This is a walk through improving a small protein binder one round at a time. The target is the NERD domain-containing protein from *Modestobacter marinus*, possibly a single domain of it. NERD stands for "nuclease-related domain". All structures and all effects on binding described here were computed by a prediction model, not measured in a laboratory.

Target sequence: MQQSRAVAEIRVARYLARRCGPGVDLLFNRRLSARGRDGDIDVLAVAQNGVHIIDVKRYKGAAVRVRRTGGLVRPVDEQLLIRGRNHSKLLGSVGRQERVVRSLLDQLPDGGLVRVDASMCFVDADLPWTTERVAGVALLSPKGVARRLNKPGPLDAETRGQLLRHLAGHLPPA

The site on the target combines several surfaces. One helix offers E9, I10, A13, R14, A17 and R18, and leads into a loop with C20, G21 and P22. Next comes an edge strand, V24 to R30, with exposed backbone as well as side chains. A second helix adds L164, R165 and A168, with P173 close by. The site is therefore partly greasy, rich in arginine, and has one notable acid, D25.

The binder is a minibinder of 64 residues.

Starting design: MEEENKELIIDIYEVIQRKYGKVDIDFEEFSDFLNKKFNPEEILALFMSGTIAFYEILEEFLKQ

Co-folded model of the target and the binder:
């Protein structure tokens, strides 16, 4: 049990609990699979606008930036830079989480219609002025996460309850 | 820390109030119920179980 990591996760969990409205249901610290290896989901939210996977990172005082190269002959390559260093490997675990959640939702009759959104939540970091995405993963502050979760959407309370029970039942607490 | 647990109980209560339309329950009675039922580590576990657990514990409180 890592104190600094657990503290940041609890801070974000408390922040989101305080800032999210009644249209948002929150699950924290969910085991990705029965084996319980890497990739536990820090925050899994069921909101009016879809299901959200949020991975919490603490890089105090660090500049978080996106470097883009190529785009003429070669496809655009995007890299996640933290304090100027390439941390794109962090995106892999979020991708696995997203695929697992997508698969679980697809087990439901209308689950294919439910959007799954992924983000990394950076605690105490220096983020770009505008929201950046790398490999489809949004780079957000805790405030940015709360704002995104609170946006309206088509999922009514009954549907959100069904999604929540399904996800909570298949992704137990770690 | 005892103070961290009090803040977690406040958070649980406030989520219940916002999510379920300002339920008419007394905070001190609810807090006492949780502290009788759970030790500090269990309060944290309840909070981290998320909003589905808050609804379940509210129902249990109301049945007593």
């Amino acid at each position: 049990m890592q104190q600094s990591r657990a503290v940041a996760e609890i801070r974000v969990a408390r922040y989101l609990a305080r800032r999210c409205g009644p249209g948002v249901d929150l699950l924290f610290n969910r085991r990705l699979s029965a084996r319980g290896r890497d990739g536990d989901i820090d925050v899994l939210a069921v909101a009016q606008n879809g299901v959200h996977i949020i991975d919490v990172k603490r890089y105090k005082g660090a500049a978080v930036r996106v470097r883009r190269t190529g785009g003429l002959v070669r496809p655009v390559d995007e890299q996640l830079l933290i304090r100027g260093r390439n941390h794109s490997k962090l995106l892999g675990s979020v991708g696995r989480q997203e695929r697992v959640v997508r698969s679980l939702l697809d087990q439901l009759p209308d689950g294919g219609l439910v959007r799954v959104d992924a983000s990394m939540c950076f605690v105490d970091a220096d983020l770009p002025w505008t929201t950046e995405r790398v490999a489809g993963v949004a780079l957000l502050s805790p405030k940015g996460v709360a704002r995104r979760l609170n946006k309206p959407g088509p999922l009514d309370a009954e549907t959100r309850g069904q999604l929540l029970r399904h996800l909570a039942g298949h992704l137990p607490p770690a | 820390m005892e103070e961290e647990n009090k803040e977690l109980i406040i958070d649980i209560y406030e989520v219940i109030q916002r999510k379920y339309g300002k339920v008419d329950i007394d905070f001190e009675e609810f807090s006492d119920f949780l502290n009788k039922k759970f030790n500090p580590e269990e309060i944290l576990a309840l909070f981290m179980s998320g909003t589905i657990a808050f609804y379940e514990i509210l129902e249990e409180f109301l049945k007593q």

In the starting model, helix 1 of the binder supplies most of the charge. Its E7 and D11 form salt bridges with the target's R14, its K19 does the same with D25, and its R18 side chain hydrogen-bonds to the backbone of A17. Helix 3 brings L44, F47 and M48 against the target's first helix. S49 and T51 run along the strand, and I52 rests on L164 and R165. Each round below changes the running best, which at first is this starting design.

### Round 1: G50L and I52V

For binding to the target, G50L together with I52V is predicted to be strongly detrimental. The running best stayed as it was. G50 sits in the loop before helix 4, lightly touching the target's L26, L27 and F28, while I52 lay against L164 and R165. The model could not place the mutated binder reliably, so the new contacts cannot be read. A bulky leucine may be hard to fit where glycine had no side chain, but the pair was tested together and the blame cannot be divided.

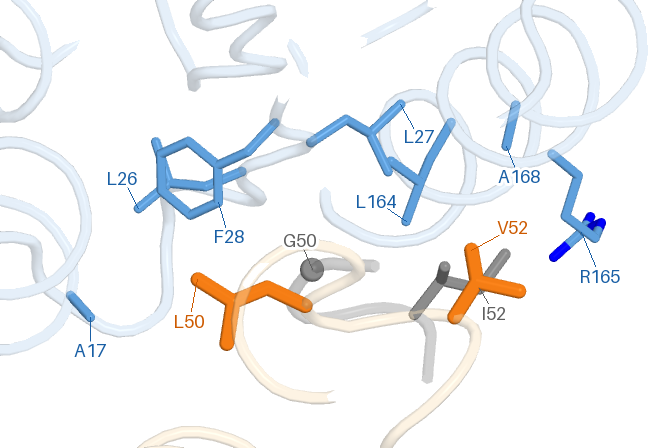
Close-up of G50L and I52V near the target's L26, L27, F28, L164 and R165, with the old side chains gray, the new ones orange and the target's residues blue. In every panel, a dashed line is a polar contact in that particular model; only those that persist from model to model count as bonds in the text.

### Round 2: F47V and S49V

With F47V and S49V, the predicted association of this binder with the target seems to deteriorate badly. Neither mutation was kept. F47, on helix 3, covered the target's A13, R14 and A17, and the backbone of S49 hydrogen-bonded to R30. No dependable arrangement came out for the double mutant. Valine is smaller than phenylalanine and has no aromatic ring, so lost coverage of the first helix is a plausible cause, though S49V changed at the same time.

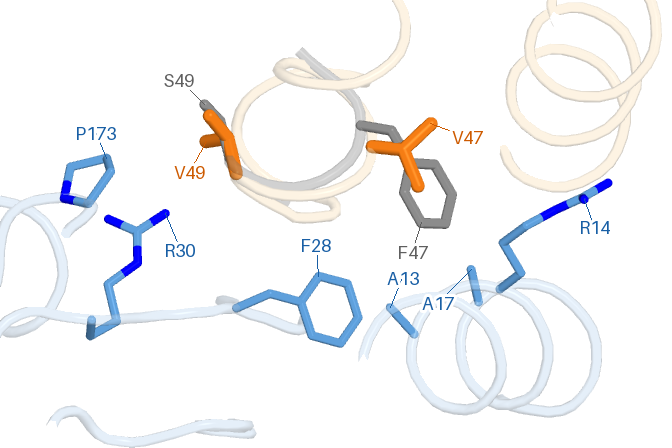
Close-up of F47V and S49V beside the target's A13, R14, A17, F28 and R30.

### Round 3: F47W and T51W

Against the target, F47W with T51W makes for a much worse binder, according to the prediction. The running best was again unchanged. F47 had the same contacts as before. T51, at the start of helix 4, used its side chain to hydrogen-bond to D25 and to the backbone of L26, and its own backbone also bonded to L26. With two tryptophans the binding pose became uncertain. Two large side chains may simply be too much for this closely fitted region, but the model does not show which one matters more.

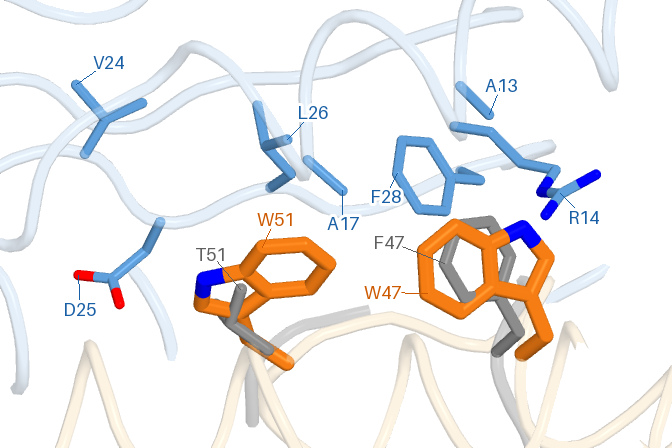
Close-up of F47W and T51W near the target's A13, R14, A17, D25 and L26.

### Round 4: K19H and T51Y

If K19H and T51Y are made, the binder is predicted to bind the target better. Both were carried forward. K19, on helix 1, had a salt bridge with D25 and a side-chain hydrogen bond to the backbone of P22. H19 gave up the salt bridge, but bonded to the backbones of P22 and V24 and lay against P22. Y51 lost the side-chain hydrogen bonds of threonine, kept the backbone pairing with L26, and covered both D25 and L26. Elsewhere, the binder's R18 gained a bond to the backbone of C20, F47 reached F28, and Y55 bonded to D25; V15 lost its contact with A17, and M48 its backbone bond with F28. The broader aromatic surface of Y51 may have helped, but the two mutations were not separated.

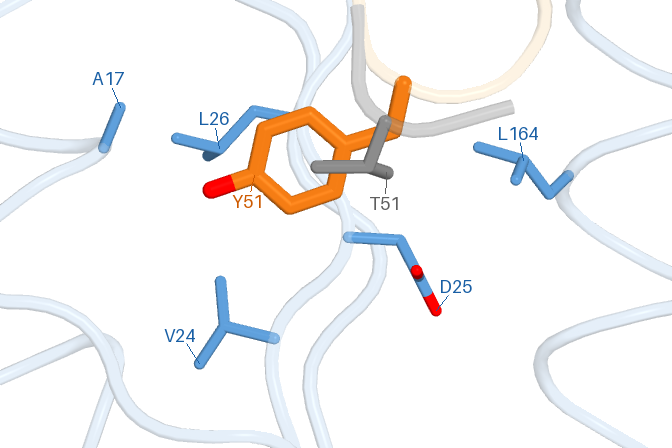
Close-up of T51Y against the target's D25 and L26.

### Round 5: R18K and L44K

R18K and L44K appear inconsequential for predicted binding. The running best kept R18 and L44. On helix 1, K18 preserved the side-chain hydrogen bonds to the backbones of A17 and C20 and also touched G21 and P22. On helix 3, K44 still rested on I10. Lysine carries the same positive charge as arginine, which probably explains why position 18 tolerated the swap. At position 44, the long carbon chain of lysine may have stood in for leucine.

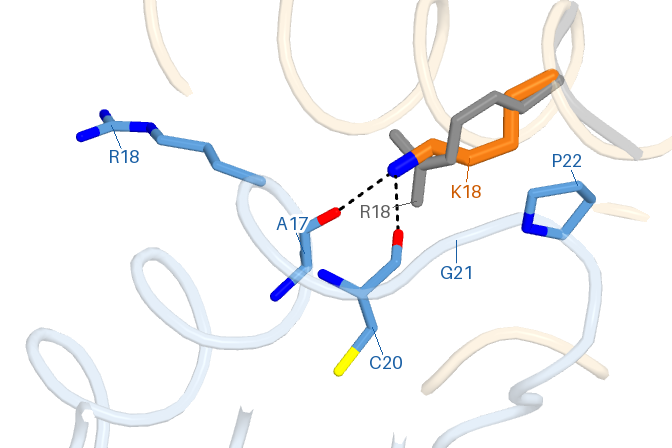
Close-up of R18K beside the target's A17, C20, G21 and P22.

### Round 6: L8M and F47P

The L8M and F47P mutations are predicted to compromise affinity for the target severely. They were dropped. L8, on helix 1, sat against the target's R14, and F47 now covered A13, R14, A17 and F28. The mutant gave no trustworthy pose. Proline fits poorly within a helix and lacks an aromatic ring, so F47P is a reasonable suspect, but L8M was present too and its share is unknown.

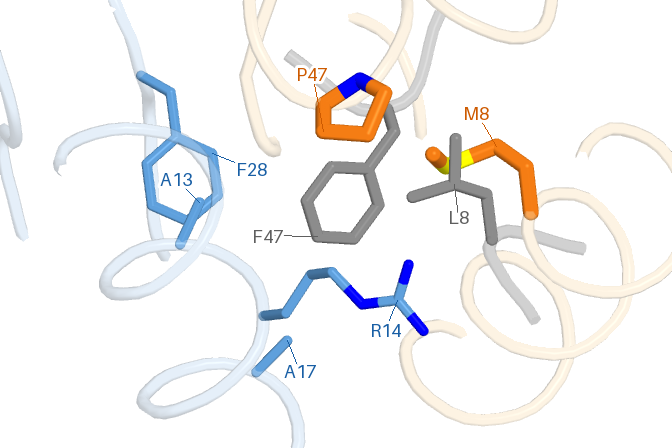
Close-up of L8M and F47P near the target's A13, R14, A17 and F28.

### Round 7: L8H and G50A

For binding to the target, L8H combined with G50A is predicted to be strongly detrimental. The design from round 4 remained the running best. L8 had its greasy contact with R14, and G50 only light contact with L26, L27, F28 and R30. Once more the model lost a clear view of the complex. Histidine is more polar than leucine and may suit that spot less well, while even alanine adds a side chain where glycine had none. The result does not choose between these explanations.

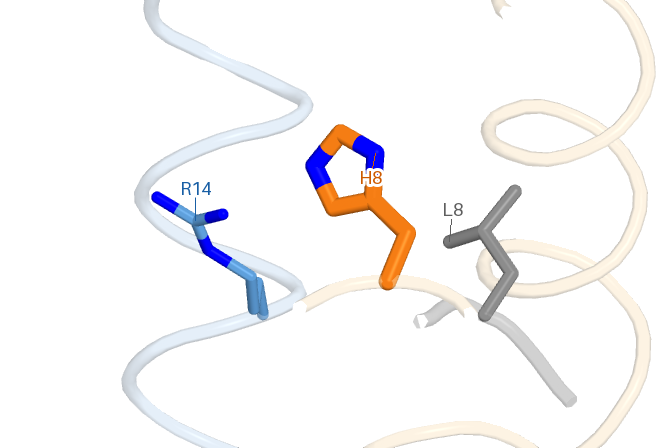
Close-up of L8H beside the target's R14.

### Round 8: R18W and S49Y

With R18W and S49Y, the predicted association of this binder with the target seems to deteriorate badly. Neither was adopted. The binder's R18 had bonded through its side chain to the backbones of A17 and C20. W18 lost both bonds and lay against the target's own R18 and C20 instead. Y49 kept its backbone bond to R30 and added contact with P173, while Y55 lost its contact with L164. Losing the positive charge and its hydrogen bonds at position 18 is a likely contributor, since lysine had been tolerated there, but S49Y may also have done harm.

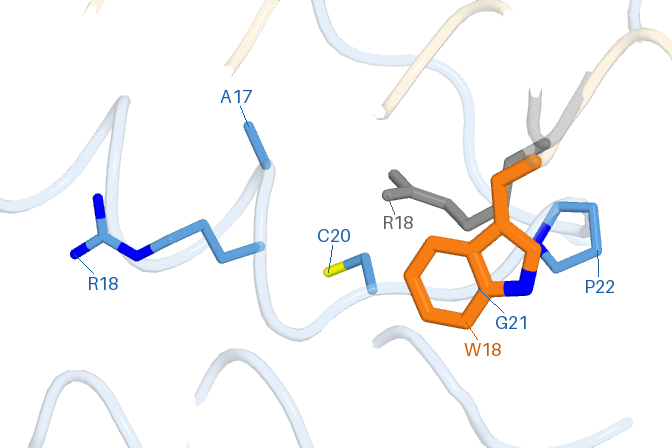
Close-up of R18W near the target's A17, R18, C20, G21 and P22.

### Round 9: D11W and G50L

Against the target, D11W with G50L makes for a much worse binder in the model's judgment. The running best did not change. D11, on helix 1, held salt bridges with two target arginines, R14 and R18. Tryptophan has no negative charge to offer them, which probably costs binding. However, the mutant had no reliable pose, and G50L had also been part of the failed pair in round 1, so the loss cannot be pinned on D11W.

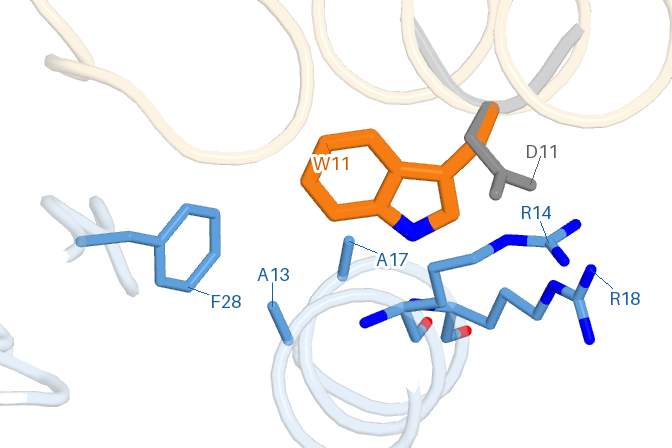
D11W, laid onto the earlier design's pose, near the target's A13, R14, A17 and R18.

### Round 10: I52Y and A53E

If I52Y and A53E are made, the binder is predicted to bind the target better. Both joined the running best. I52, on helix 4, had touched L27, L164, R165 and A168; Y52 kept all but L27. A53 had no lasting contact, whereas E53 formed a salt bridge with R30 and touched P173. Nearby, S49 gained a backbone pairing with F28 and contact with P173, and M48 reached E9, while F47 and M48 both moved off F28. The new pairing of opposite charges at R30 is the clearest gain, though I52Y came with it and may share the credit.

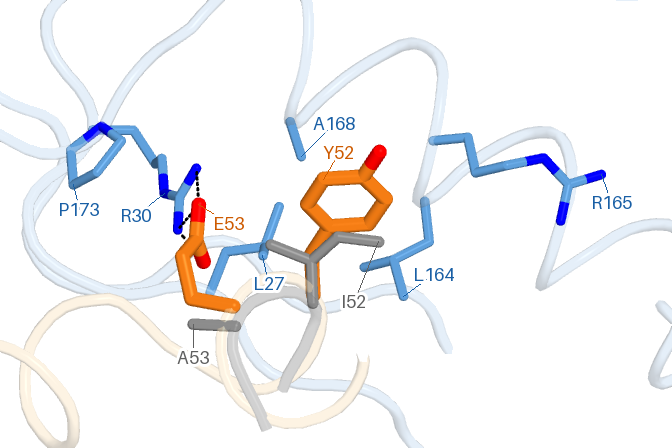
Close-up of I52Y and A53E near the target's R30, L164, R165, A168 and P173.

### Round 11: L8Y and S49T

L8Y and S49T appear inconsequential for predicted binding. The running best kept L8 and S49. Y8 held on to the target's R14 and added I10. T49 reproduced every contact of S49: backbone pairing with F28, a backbone bond to R30, and touch with P173. Threonine is small and polar like serine, which may be why it passed unnoticed. The extra contact from Y8 brought no predicted gain.

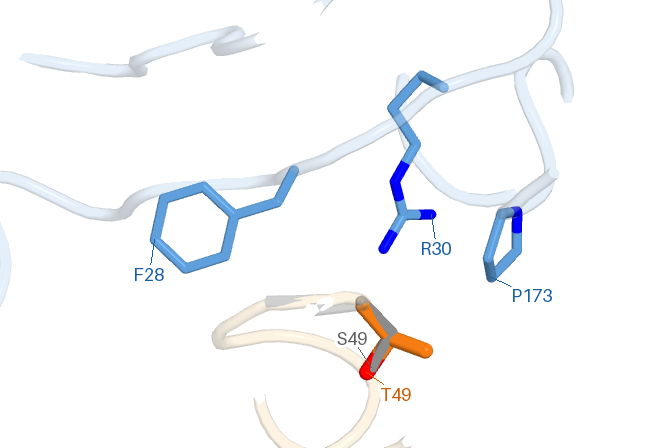
Close-up of S49T beside the target's F28, R30 and P173.

### Round 12: E14F and R18K

The E14F and R18K mutations are predicted to spare affinity for the target. They were not carried forward. Position 14, on helix 1, had no lasting target contact as glutamate or as phenylalanine, so there was little there to lose. K18 again matched the contacts of arginine. F47 lost its touch on A17 and E53 its touch on P173, without a visible penalty overall.

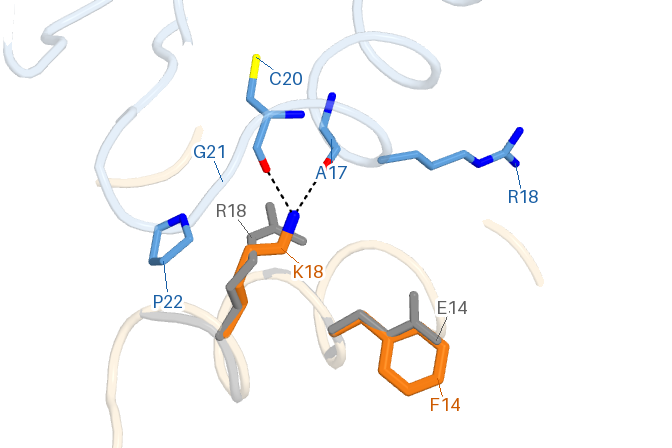
Close-up of E14F and R18K near the target's A17, C20, G21 and P22.

### Round 13: R18K and H19K

For binding to the target, R18K with H19K is predicted to be neutral. R18 and H19 stayed in place. K18 behaved as before. K19 kept the contacts of histidine with P22 and V24, bonded to the backbone of P22, and regained the salt bridge with D25. It also came near R160, a target residue of like charge. That repulsion may offset the attraction to D25. E53 lost its contact with P173.

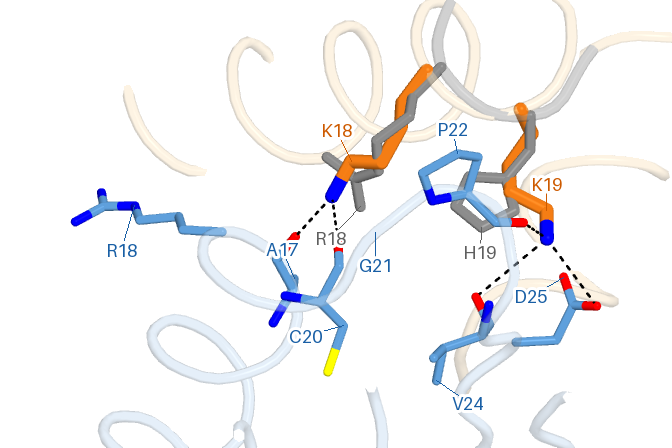
Close-up of R18K and H19K near the target's A17, C20, P22, V24 and D25.

### Round 14: R18K and N39T

With R18K and N39T, the predicted association of this binder with the target seems to hold. The running best was left alone. N39 lies in a loop with no lasting target contact, and T39 made none either, so a neutral result is unsurprising. K18 repeated its familiar bonds to the backbones of A17 and C20. E53 again lost its contact with P173.

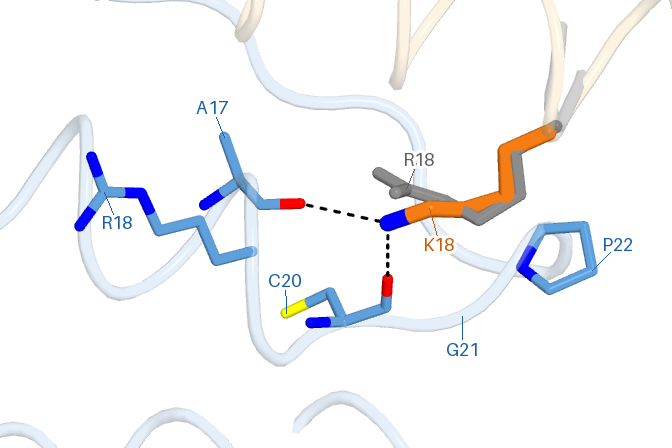
Close-up of R18K beside the target's A17, C20, G21 and P22.

### Round 15: D11Y and E53L

Against the target, D11Y with E53L makes for a much worse binder, as predicted by the model. Both were rejected. D11 lost its salt bridges with R14 and R18; Y11 instead touched A17 and L26 and bonded to the backbone of L26. L53 lost both the salt bridge with R30 and the contact with P173. The whole binder shifted, E7 switched from R14 to the target's R18, and the binder's R18 traded its bonds at A17 and C20 for one at P22. Two acids facing arginines had been replaced by uncharged residues, a likely reason for the drop, though their shares remain unknown.

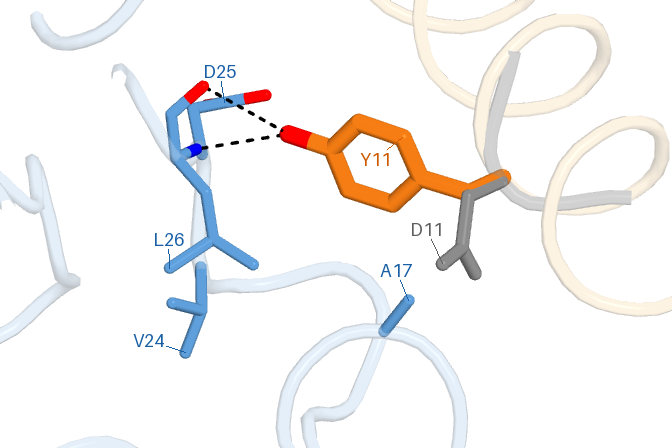
D11Y in the new pose, with the old binder laid onto it, near the target's A17, V24, D25 and L26.

### Round 16: E7M and S49V

If E7M and S49V are made, the binder is predicted to bind the target worse. The running best kept E7 and S49. E7, on helix 1, had a salt bridge with R14; M7 only grazed R14 and R18. V49 kept all the contacts of S49, and M48 gained a backbone bond to N29, while E53 lost P173. Because methionine is uncharged, the missing salt bridge is the likelier cause, but S49V was not tested alone.

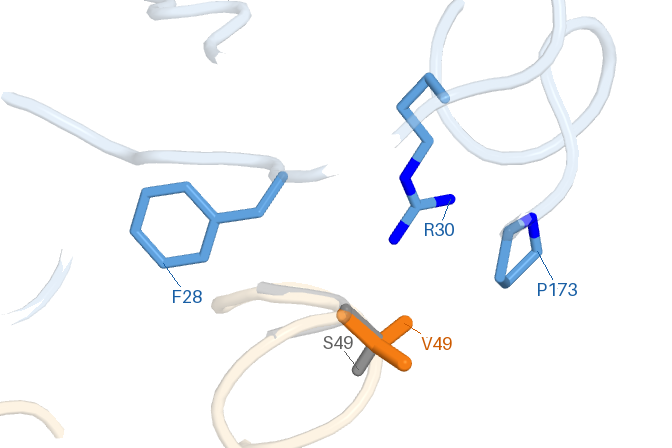
Close-up of S49V beside the target's F28, R30 and P173.

### Round 17: H19N and Y55S

H19N and Y55S appear inconsequential for predicted binding. Neither was taken up. N19 kept the contacts with P22 and V24 and added a hydrogen bond to D25. S55, on helix 4, lost the bond to D25 and the contact with L164 that tyrosine had made, while the binder's Y20 picked up a bond to D25. The new polar contacts at D25 may have made up for the lost one.

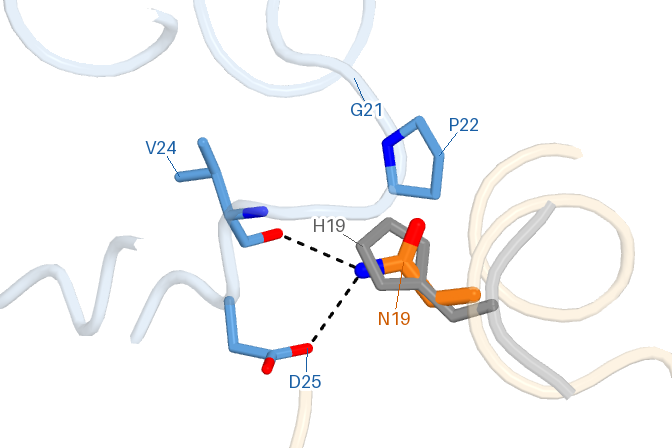
Close-up of H19N near the target's G21, P22, V24 and D25.

### The best design

The overall best is the design from round 10, which carries K19H, T51Y, I52Y and A53E. It is predicted to bind far better than the starting design, with a confidently modelled interface.

Final design: MEEENKELIIDIYEVIQRHYGKVDIDFEEFSDFLNKKFNPEEILALFMSGYYEFYEILEEFLKQ

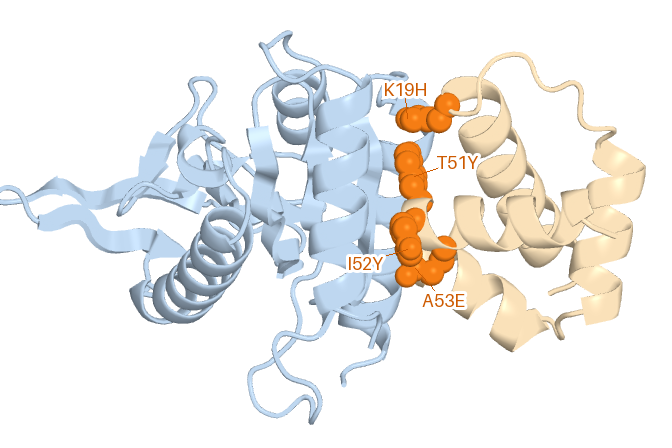
The whole final complex, with the target pale blue, the binder pale orange, and the side chains that differ from the start shown as orange spheres.

### What this target wants from a binder

The predictions favor acids facing the target's arginines. E7 and D11 serve R14, D11 also serves R18, and E53 serves R30. Uncharged replacements at all three positions came with losses, although always alongside another mutation.

At position 18, they favor a long, positively charged side chain that can bond to the backbones of A17 and C20. Lysine did as well as arginine; tryptophan appeared only in a poor pair. Position 19 is more forgiving: histidine, lysine and asparagine all served, through polar contacts around P22, V24 and D25.

F47 is best left alone. Valine, tryptophan and proline each featured in a large predicted loss, never in isolation. Position 8 accepted leucine or tyrosine against R14, while methionine and histidine appeared only in failed pairs. Lysine was tolerated at position 44.

Along the strand, tyrosine at 51 and 52 belongs to the best design, covering D25 and L26 in one case and L164, R165 and A168 in the other. At position 49, serine or threonine is the safer choice, and the backbone does most of the work. G50 should probably stay glycine, since every pair that replaced it failed. Positions 14 and 39 have little influence, and Y55 seems replaceable, at least when position 19 can reach D25.